# Editing a minibinder against segregation and condensation protein B

How does a small helical protein cover a surface where leucines and phenylalanines lie beside acids, amides and exposed backbone? It must bury the greasy parts without stranding polar groups. That is the problem posed by this site on segregation and condensation protein B from Thermoanaerobacteraceae.

Target sequence: MDIDCIIESILFAAGRPVKIKTLSDVLNISTKEVIESFNRLKSDYERENRGVKVLMINDSIVMSSNEVYAEYIKKALGLDIKQGLSQAALEVLSIIAYNQPITRIDIEKIRGVKCEKAINTLLEFNLIKEDGRINAPGRAILYSTTDEFLKYFNLPSLKDLPPLDDIT

Starting binder: MKKKKFRISDIFFFLFLRQIEYMTEDDVRDEVKEMLEDFDSEEIDQFEKFVKYYKKKYPGPYTEEKAELVLRLIEEARQ

The predicted pose of the binder on its target:
């Protein structure tokens, strides 16, 4: 059984981060063996100058395109080069990243303006997720960031975000 | 306490800088000019301070190049 080929195939098919534990369980191997396979794949892709790479994000592994070729990818797929997040969406995303899990109403209290459109954009980009509902009348949705958020901003974990207290 | 209002948080500046890292110079110009249109002088100063911090703290293949471009664009906006 070629562990590296199986993991590579799973990562390609998933197109999103896959937990190391999931790979360990499916293949009936240790998490150490999964990490060793990840390191071999990473090294092989770098040595062969491939257009894809593998990343470790929290306790997950993901296959991604090589960002060096982003301009070609955007042109080929018809993506608008201005498809980045608006200032409003980035502001809402920063509030969620710092305060998660958080409701729309609490985000609006912090911002002072409505944020439903920004939240819908972040959901569409899969940068946030519904992370349950509050245990109160109305049962408002709680929002949190996803592993795709970490991938999008090239962060290994939430701990790599800038600390709020030390910059100013 | 030195915590900032969330509207101009260091996390917001960080996410913006990450978003532009692989953009062309022309697109970076457009994004920064659009963002700065709504900033007062204090907000511009805060952004500039964070860009200098980001350049030192978050190395990457294009981090220094893009941070320096952003710093030039900030200076142009003050003129």
């Amino acid at each position: 059984m070629d562990i590296d080929c199986i993991i590579e195939s799973i990562l390609f098919a998933a197109g999103r981060p896959v937990k190391i534990k999931t790979l360990s369980d499916v293949l009936n191997i240790s998490t150490k063996e999964v990490i060793e396979s990840f390191n071999r794949l990473k090294s092989d892709y770098e040595r062969e100058n491939r257009g894809v790479k593998v990343l470790m994000i929290n306790d997950s592994i993901v296959m991604s395109s090589n960002e060096v070729y982003a301009e070609y990818i955007k042109k080929a797929l018809g993506l608008d080069i201005k498809q980045g997040l608006s200032q409003a969406a980035l502001e809402v995303l920063s509030i969620i990243a710092y305060n998660q899990p958080i409701t729309r109403i609490d985000i609006e209290k912090i911002r002072g303006v409505k944020c439903e459109k920004a939240i819908n954009t972040l959901l569409e980009f899969n940068l946030i997720k519904e992370d349950g509902r509050i245990n109160a009348p109305g049962r408002a949705i709680l929002y949190s960031t996803t592993d795709e958020f970490l991938k999008y901003f090239n962060l290994p974990s939430l701990k790599d975000l800038p600390p709020l207290d030390d910059i100013t | 306490m030195k915590k900032k209002k969330f509207r101009i948080s260091d996390i917001f500046f960080f996410l913006f800088l990450r978003q532009i890292e692989y953009m062309t110079e022309d697109d970076v110009r457009d994004e920064v000019k659009e963002m700065l249109e709504d900033f007062d002088s204090e907000e511009i100063d805060q952004f500039e301070k964070f860009v200098k911090y980001y350049k030192k703290k978050y190395p990457g293949p294009y981090t220094e190049e893009k941070a320096e471009l952003v710093l030039r664009l900030i200076e142009e906006a003050r003129q």

All structures and binding outcomes here are computed predictions, not measurements. Each round edits the parent sequence, the best binder so far, and is compared with it.

## Round 1: K2Q, F50I, Y58I

The binder's loop residue K2 has no steady contact. F50, in helix 3, rests on target P162 and I167, while Y58, in a loop, meets target P162 and hydrogen-bonds to the D160 backbone. Can isoleucines replace both rings?

The predicted loss is large, and no reliable pose emerges. Isoleucine offers neither a flat face nor a hydroxyl, which may matter here.

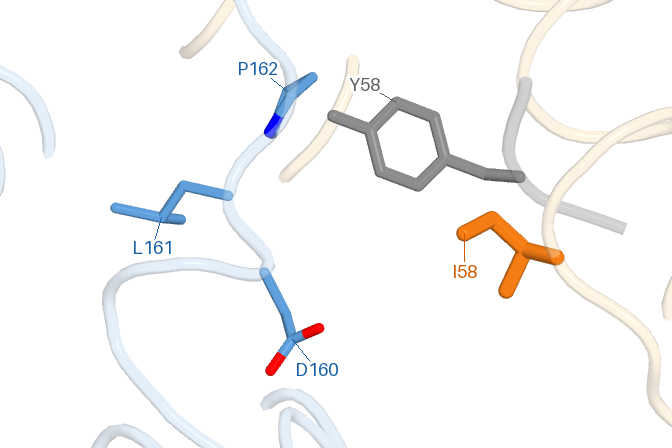
Y58I beside target D160, L161 and P162, with the old side chain gray, the new one orange and the target blue. The close-ups each come from a single predicted structure, whose polar contacts are dashed; the description keeps to bonds found in a majority of the models.

## Round 2: F6M, F12V, L15W

Along binder helix 1, F6 touches target I95 and I110, F12 covers Q87, L90 and E91, and L15 nestles among L93, S94, F149 and F153. Does size matter if all three stay hydrophobic?

The variant ranks far worse and cannot be placed confidently. Tryptophan may crowd the leucine's pocket while valine leaves a gap.

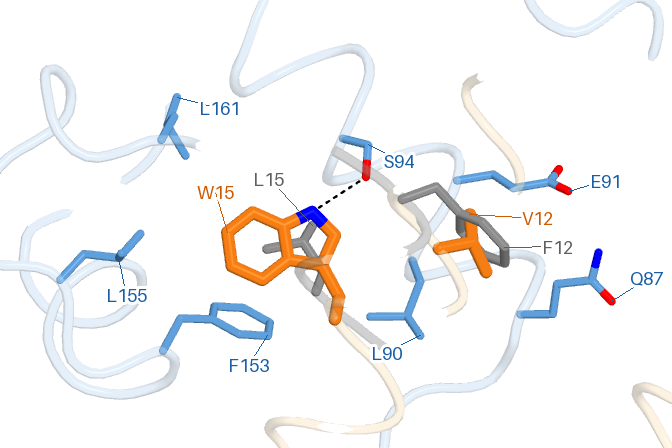
L15W and F12V near target L90, E91, S94 and F153.

## Round 3: I11V, F12D

The binder's I11, in helix 1, lies against target S94, Y98 and L164, next to F12 and its patch. What do a shorter branch and an acid do?

They are computed to be strongly unfavorable. The pose shifts, V11 loses target L164, and D12 hydrogen-bonds to S94 but sits near E91. Charge repulsion and lost packing probably both contribute.

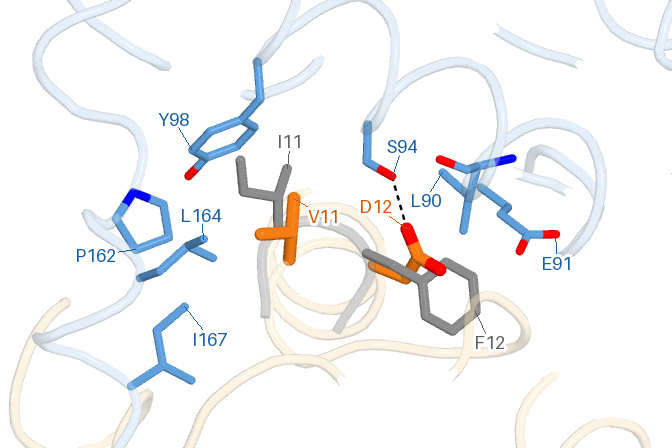
F12D and I11V near target E91, S94, Y98 and L164.

## Round 4: R7K, F14L, F50Y

In binder helix 1, R7 has no lasting contact and F14 sits on target L155, L161 and P162. F50 also meets P162. Are conservative swaps tolerated?

Together they are predicted to be highly deleterious, leaving no dependable pose. Leucine may underfill its site, or tyrosine may bury an unpaired hydroxyl.

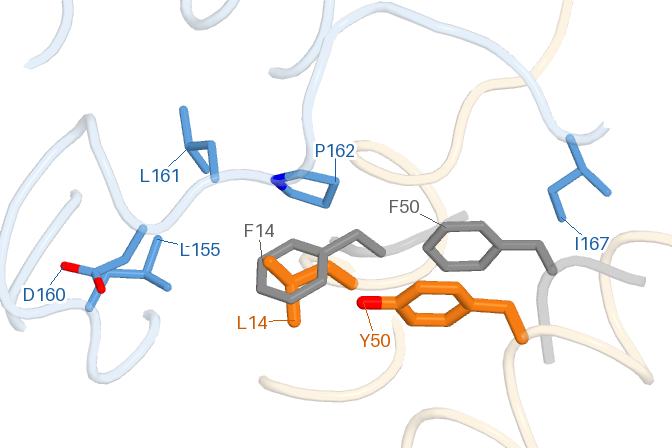
F14L and F50Y near target L155, L161, P162 and I167.

## Round 5: D10E, F16D, Y58P

Binder D10 and F16, both in helix 1, touch target I167 and L90 respectively, and Y58 holds the D160 backbone. How do two acids and a proline fare?

They rank much worse, with the binder's placement uncertain. A charge beside target L90 could be costly, and proline cannot supply tyrosine's hydrogen bond.

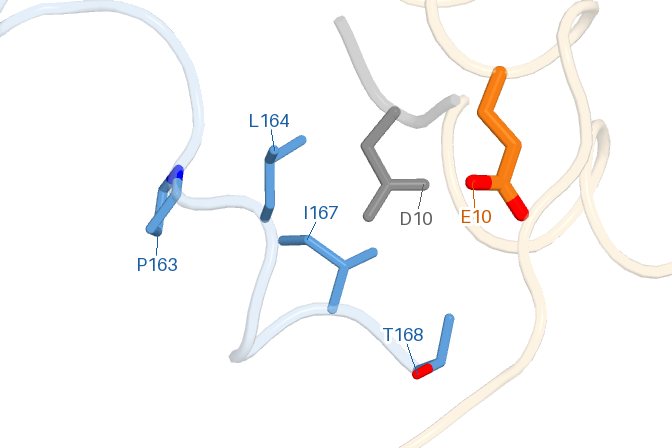
D10E, laid onto the parent's pose, near target L164 and I167.

## Round 6: F16L, K49Y, F50Y

Binder F16 leans on target L90. In helix 3, K49 grazes target I167 and T168, and F50 covers P162 and I167. Will a leucine and two tyrosines suit?

A large loss is predicted, again without a trustworthy pose. F50Y recurs from round 4, making it suspect, but it is never tested alone.

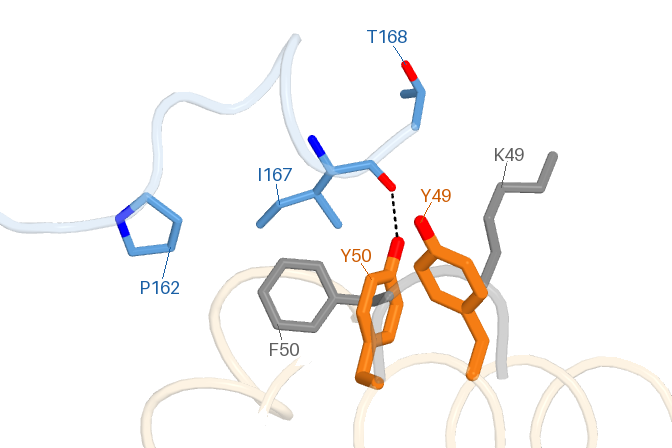
F50Y and K49Y beside target P162, I167 and T168.

## Round 7: R7Q, I8E

Neither R7 nor I8, in binder helix 1, touches the target steadily. Can an amide and an acid make a difference?

The pair is predicted to be beneficial and becomes the parent sequence. E8 hydrogen-bonds to target N99, and Q7 brushes L164. Binder E31 and E34 also reach target Q87. Giving N99 a polar partner plausibly helps, though neither edit is isolated.

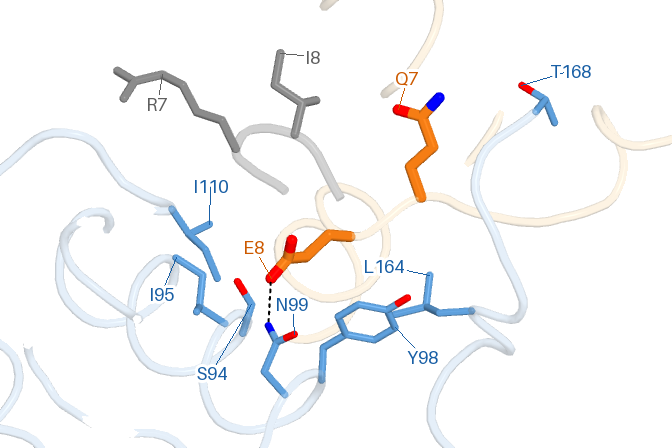
I8E and R7Q near target Y98, N99 and L164, with the old binder laid onto the new pose.

## Round 8: F16L, T24S

Binder F16 contacts target L90, and T24, in a loop, now contacts E71. Can both be trimmed?

The result ranks worse. L16 still reaches target L90, but S24 has no steady partner and binder E34 leaves Q87. Smaller side chains may simply cover too little.

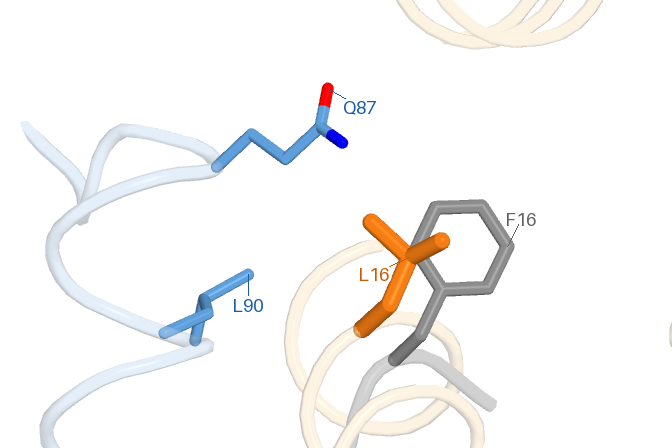
F16L beside target Q87 and L90.

## Round 9: E8K, Y22G

Binder E8 bonds to target N99, while loop residue Y22 lies on E67 and V68. What follows from reversing a charge and deleting a ring?

The combination is predicted to be neutral, so the parent stays. K8 forms a salt bridge with target E91, G22 skims A70, and binder D10, F50 and Y53 pick up I167. These new contacts may offset the lost ones.

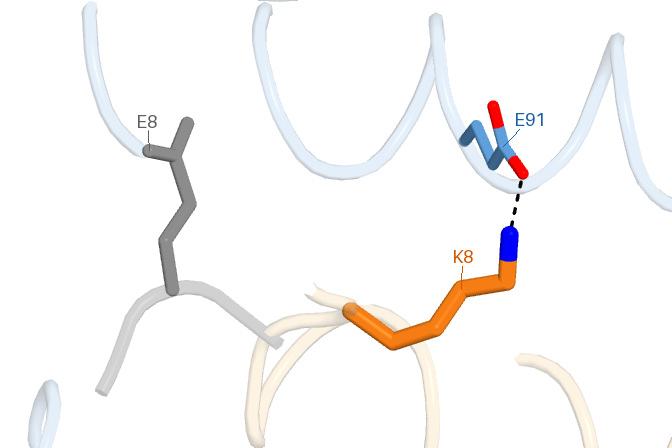
E8K beside target E91, with the old binder laid onto the new pose.

## Round 10: K3H, M23E, E31L

Binder loop residues K3 and M23 lack steady contacts, while E31, in helix 2, has a backbone hydrogen bond with target Q87. Do these outlying positions matter?

The edits are computed to be unfavorable. E23 pairs with target K74, but H3 and L31 find no partner and binder E34 loses Q87. The salt bridge apparently cannot compensate.

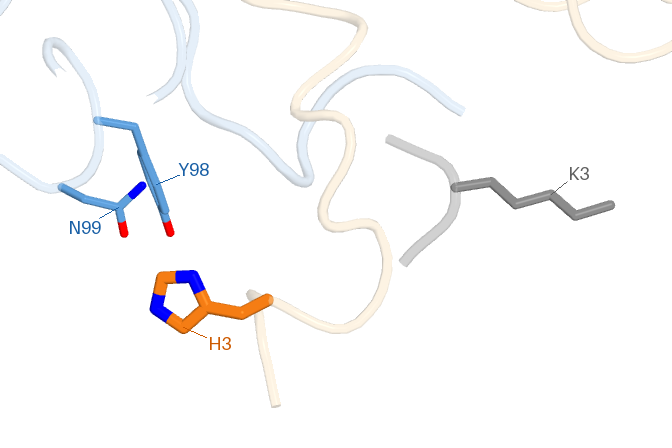
K3H near target Y98 and N99, with the old binder laid onto the new pose.

## Round 11: K2Y, D10I, F12P

Binder K2 now forms a salt bridge with target D166, D10 grazes P162, and F12 covers Q87, L90 and E91. Is less charge, plus a proline, a useful trade?

The predicted loss is severe, and the pose moves. Y2 loses the bridge, I10 meets target I167, and binder P12 touches E91 and S94 but abandons Q87 and L90. Proline may also distort helix 1.

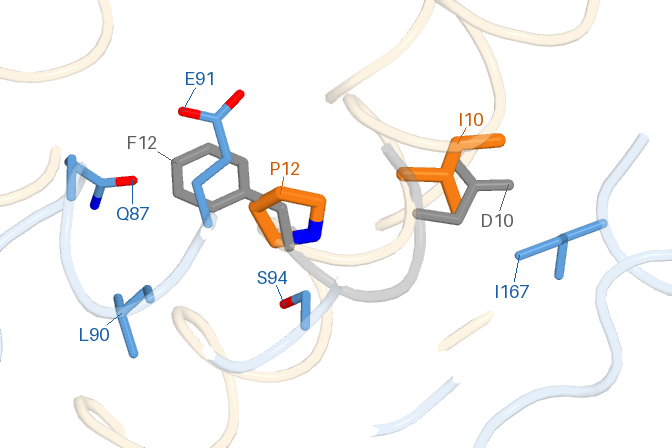
F12P and D10I near target L90, E91, S94 and I167.

## Round 12: F12M, E21R

Binder F12 spans target Q87, L90 and E91, while E21, late in helix 1, has no steady partner. What do methionine and arginine offer?

This pairing ranks far worse. M12 keeps those neighbors and R21 forms a salt bridge with target E67, but the pose shifts, and binder E31, E34 and F50 lose contacts. The shift may outweigh the local gain.

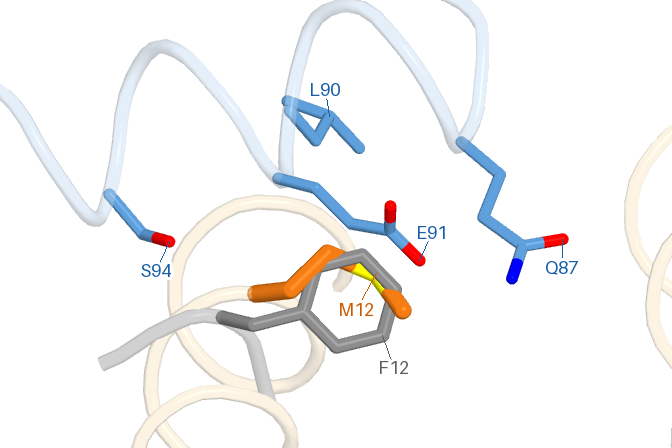
F12M among target Q87, L90, E91 and S94.

## Round 13: F14I, E34I, M35R

Binder F14 covers target L155, L161 and P162. In helix 2, E34 rests on target Q87 and M35 barely reaches it. Can two isoleucines and an arginine serve?

They are predicted to be strongly deleterious, with no convincing pose. As in round 4, losing the ring at position 14 is a plausible cause.

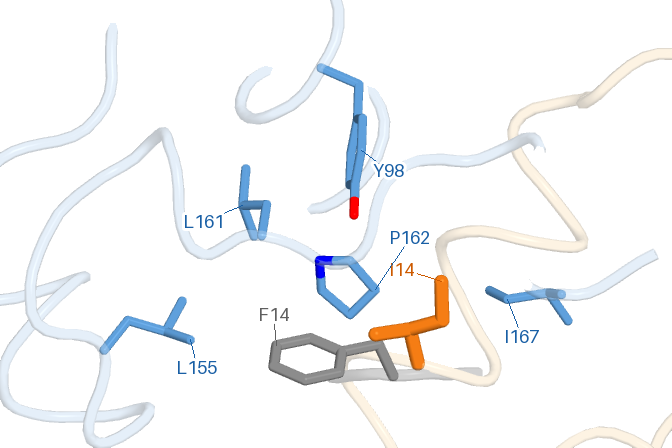
F14I near target L155, L161 and P162.

## Round 14: K2H, F16Y, E34Y

Binder K2 pairs with target D166, F16 touches L90, and E34 touches Q87. How do polar rings behave here?

A loss is predicted. Y16 keeps target L90, but H2 and Y34 lack steady contacts, and binder E31's bond with Q87 disappears. Those missing interactions may explain it.

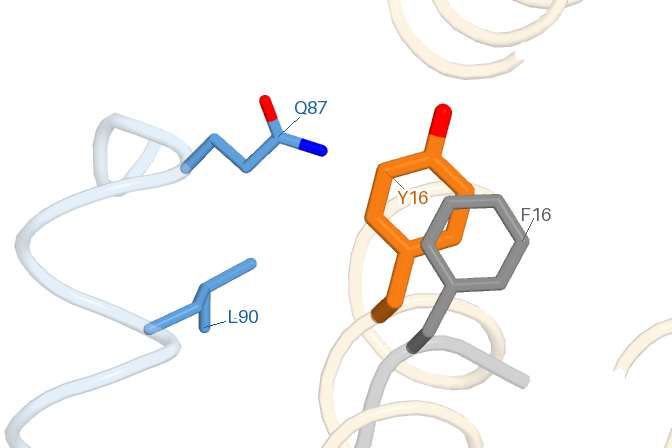
F16Y beside target Q87 and L90.

## Round 15: K4M, F6P, E21R

Binder K4, in the opening loop, and E21 have no steady contacts, and F6 now only grazes target L164. What happens when both ends of helix 1 are edited?

The set is computed to be favorable and becomes the parent sequence. M4 settles on target E91 and I95, P6 has no steady contact, and R21 brushes F153 and N154. Binder Q7 gains target Y98, and I11 trades L164 for L161. Methionine's added packing may help, while proline is generally tolerated near a helix's start.

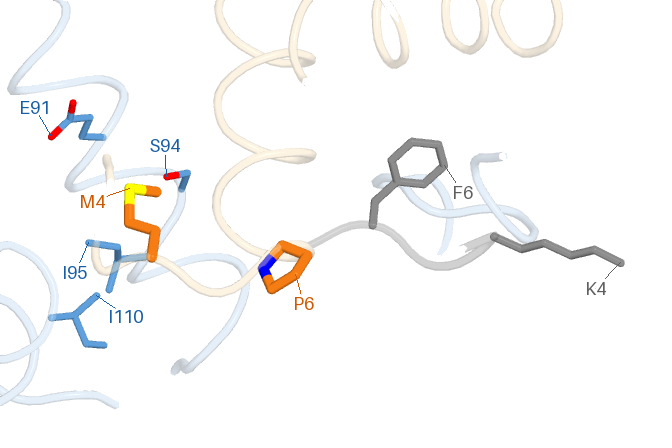
K4M and F6P near target E91, I95 and I110, with the old binder laid onto the new pose.

## Round 16: K3H, F12M, M23E

Binder K3 skims target I110 and G112, F12 retains its patch, and M23 has no steady partner. How does this parent take three familiar edits?

They rank about level, and the parent is kept. M12 touches target L90 and E91, while H3 and E23 engage little. Since F12M and E21R now coexist without a predicted loss, round 12's outcome seems to depend on the surrounding sequence.

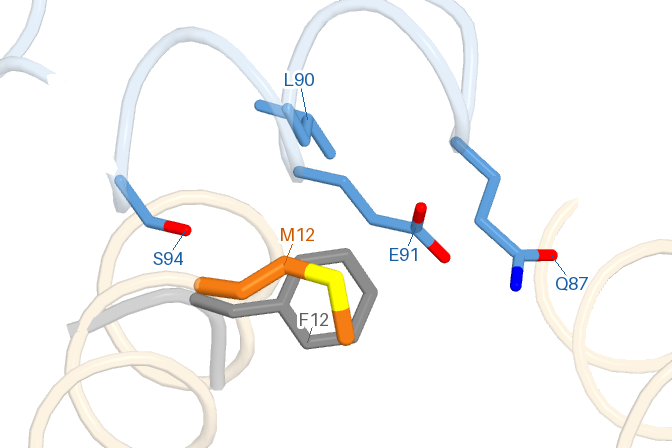
F12M near target Q87, L90, E91 and S94.

## Round 17: E8D, R18K, Y22K

Binder E8 touches target Y98 and bonds to N99. R18, in helix 1, hydrogen-bonds to the backbones of target F153 and N154, and Y22 meets E67. Do shorter charged groups and a lysine for the ring suffice?

The variant ranks far worse. D8 touches target I95 instead, K18 keeps F153 but loses N154, and K22 bonds to the Y152 backbone. Since round 9 tolerates other edits at 8 and 22, suspicion falls on losing arginine's forked hydrogen bonding, although D8 or K22 could also contribute.

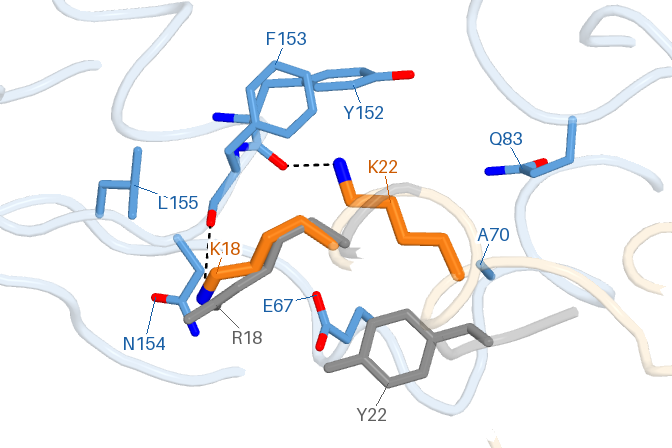
Y22K and R18K near target E67, Y152, F153 and N154.

## The design with K4M, F6P, R7Q, I8E and E21R

The best design comes from round 15. It ranks better than the start and has a confidently predicted interface.

Final binder: MKKMKPQESDIFFFLFLRQIRYMTEDDVRDEVKEMLEDFDSEEIDQFEKFVKYYKKKYPGPYTEEKAELVLRLIEEARQ

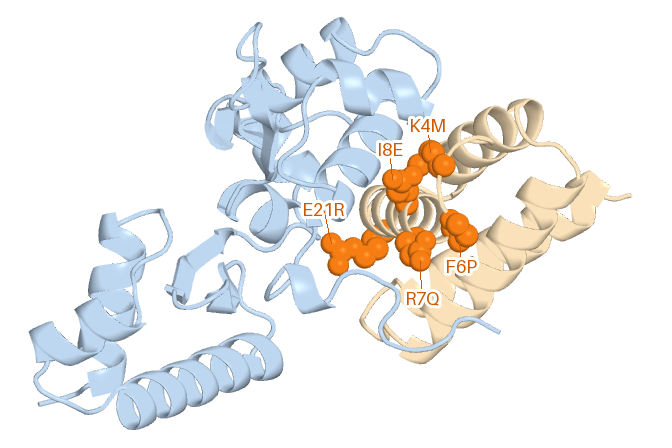
The final complex, with the target pale blue, the binder pale orange and the changed side chains as orange spheres.

## What the target wants

The predictions favor a hydrophobic face on binder helix 1: I11 against target Y98 and L161, F14 over L155 and P162, L15 beside F149 and F153, and F16 on L90. Position 12 suits phenylalanine or, in one context, methionine. Binder F50 and Y58 hold the target's C-terminal loop through packing and a backbone hydrogen bond.

Around this core, they favor binder R18 and Q19 bonding to target backbone, methionine at 4 near target I95, and a long polar residue at 8 that reaches N99 or E91.

Because edits come in groups, individual blame remains uncertain. Still, the predictions argue against shrinking the core side chains, enlarging L15, replacing F50 or R18, and placing acids at 12 or 16 or proline at 12.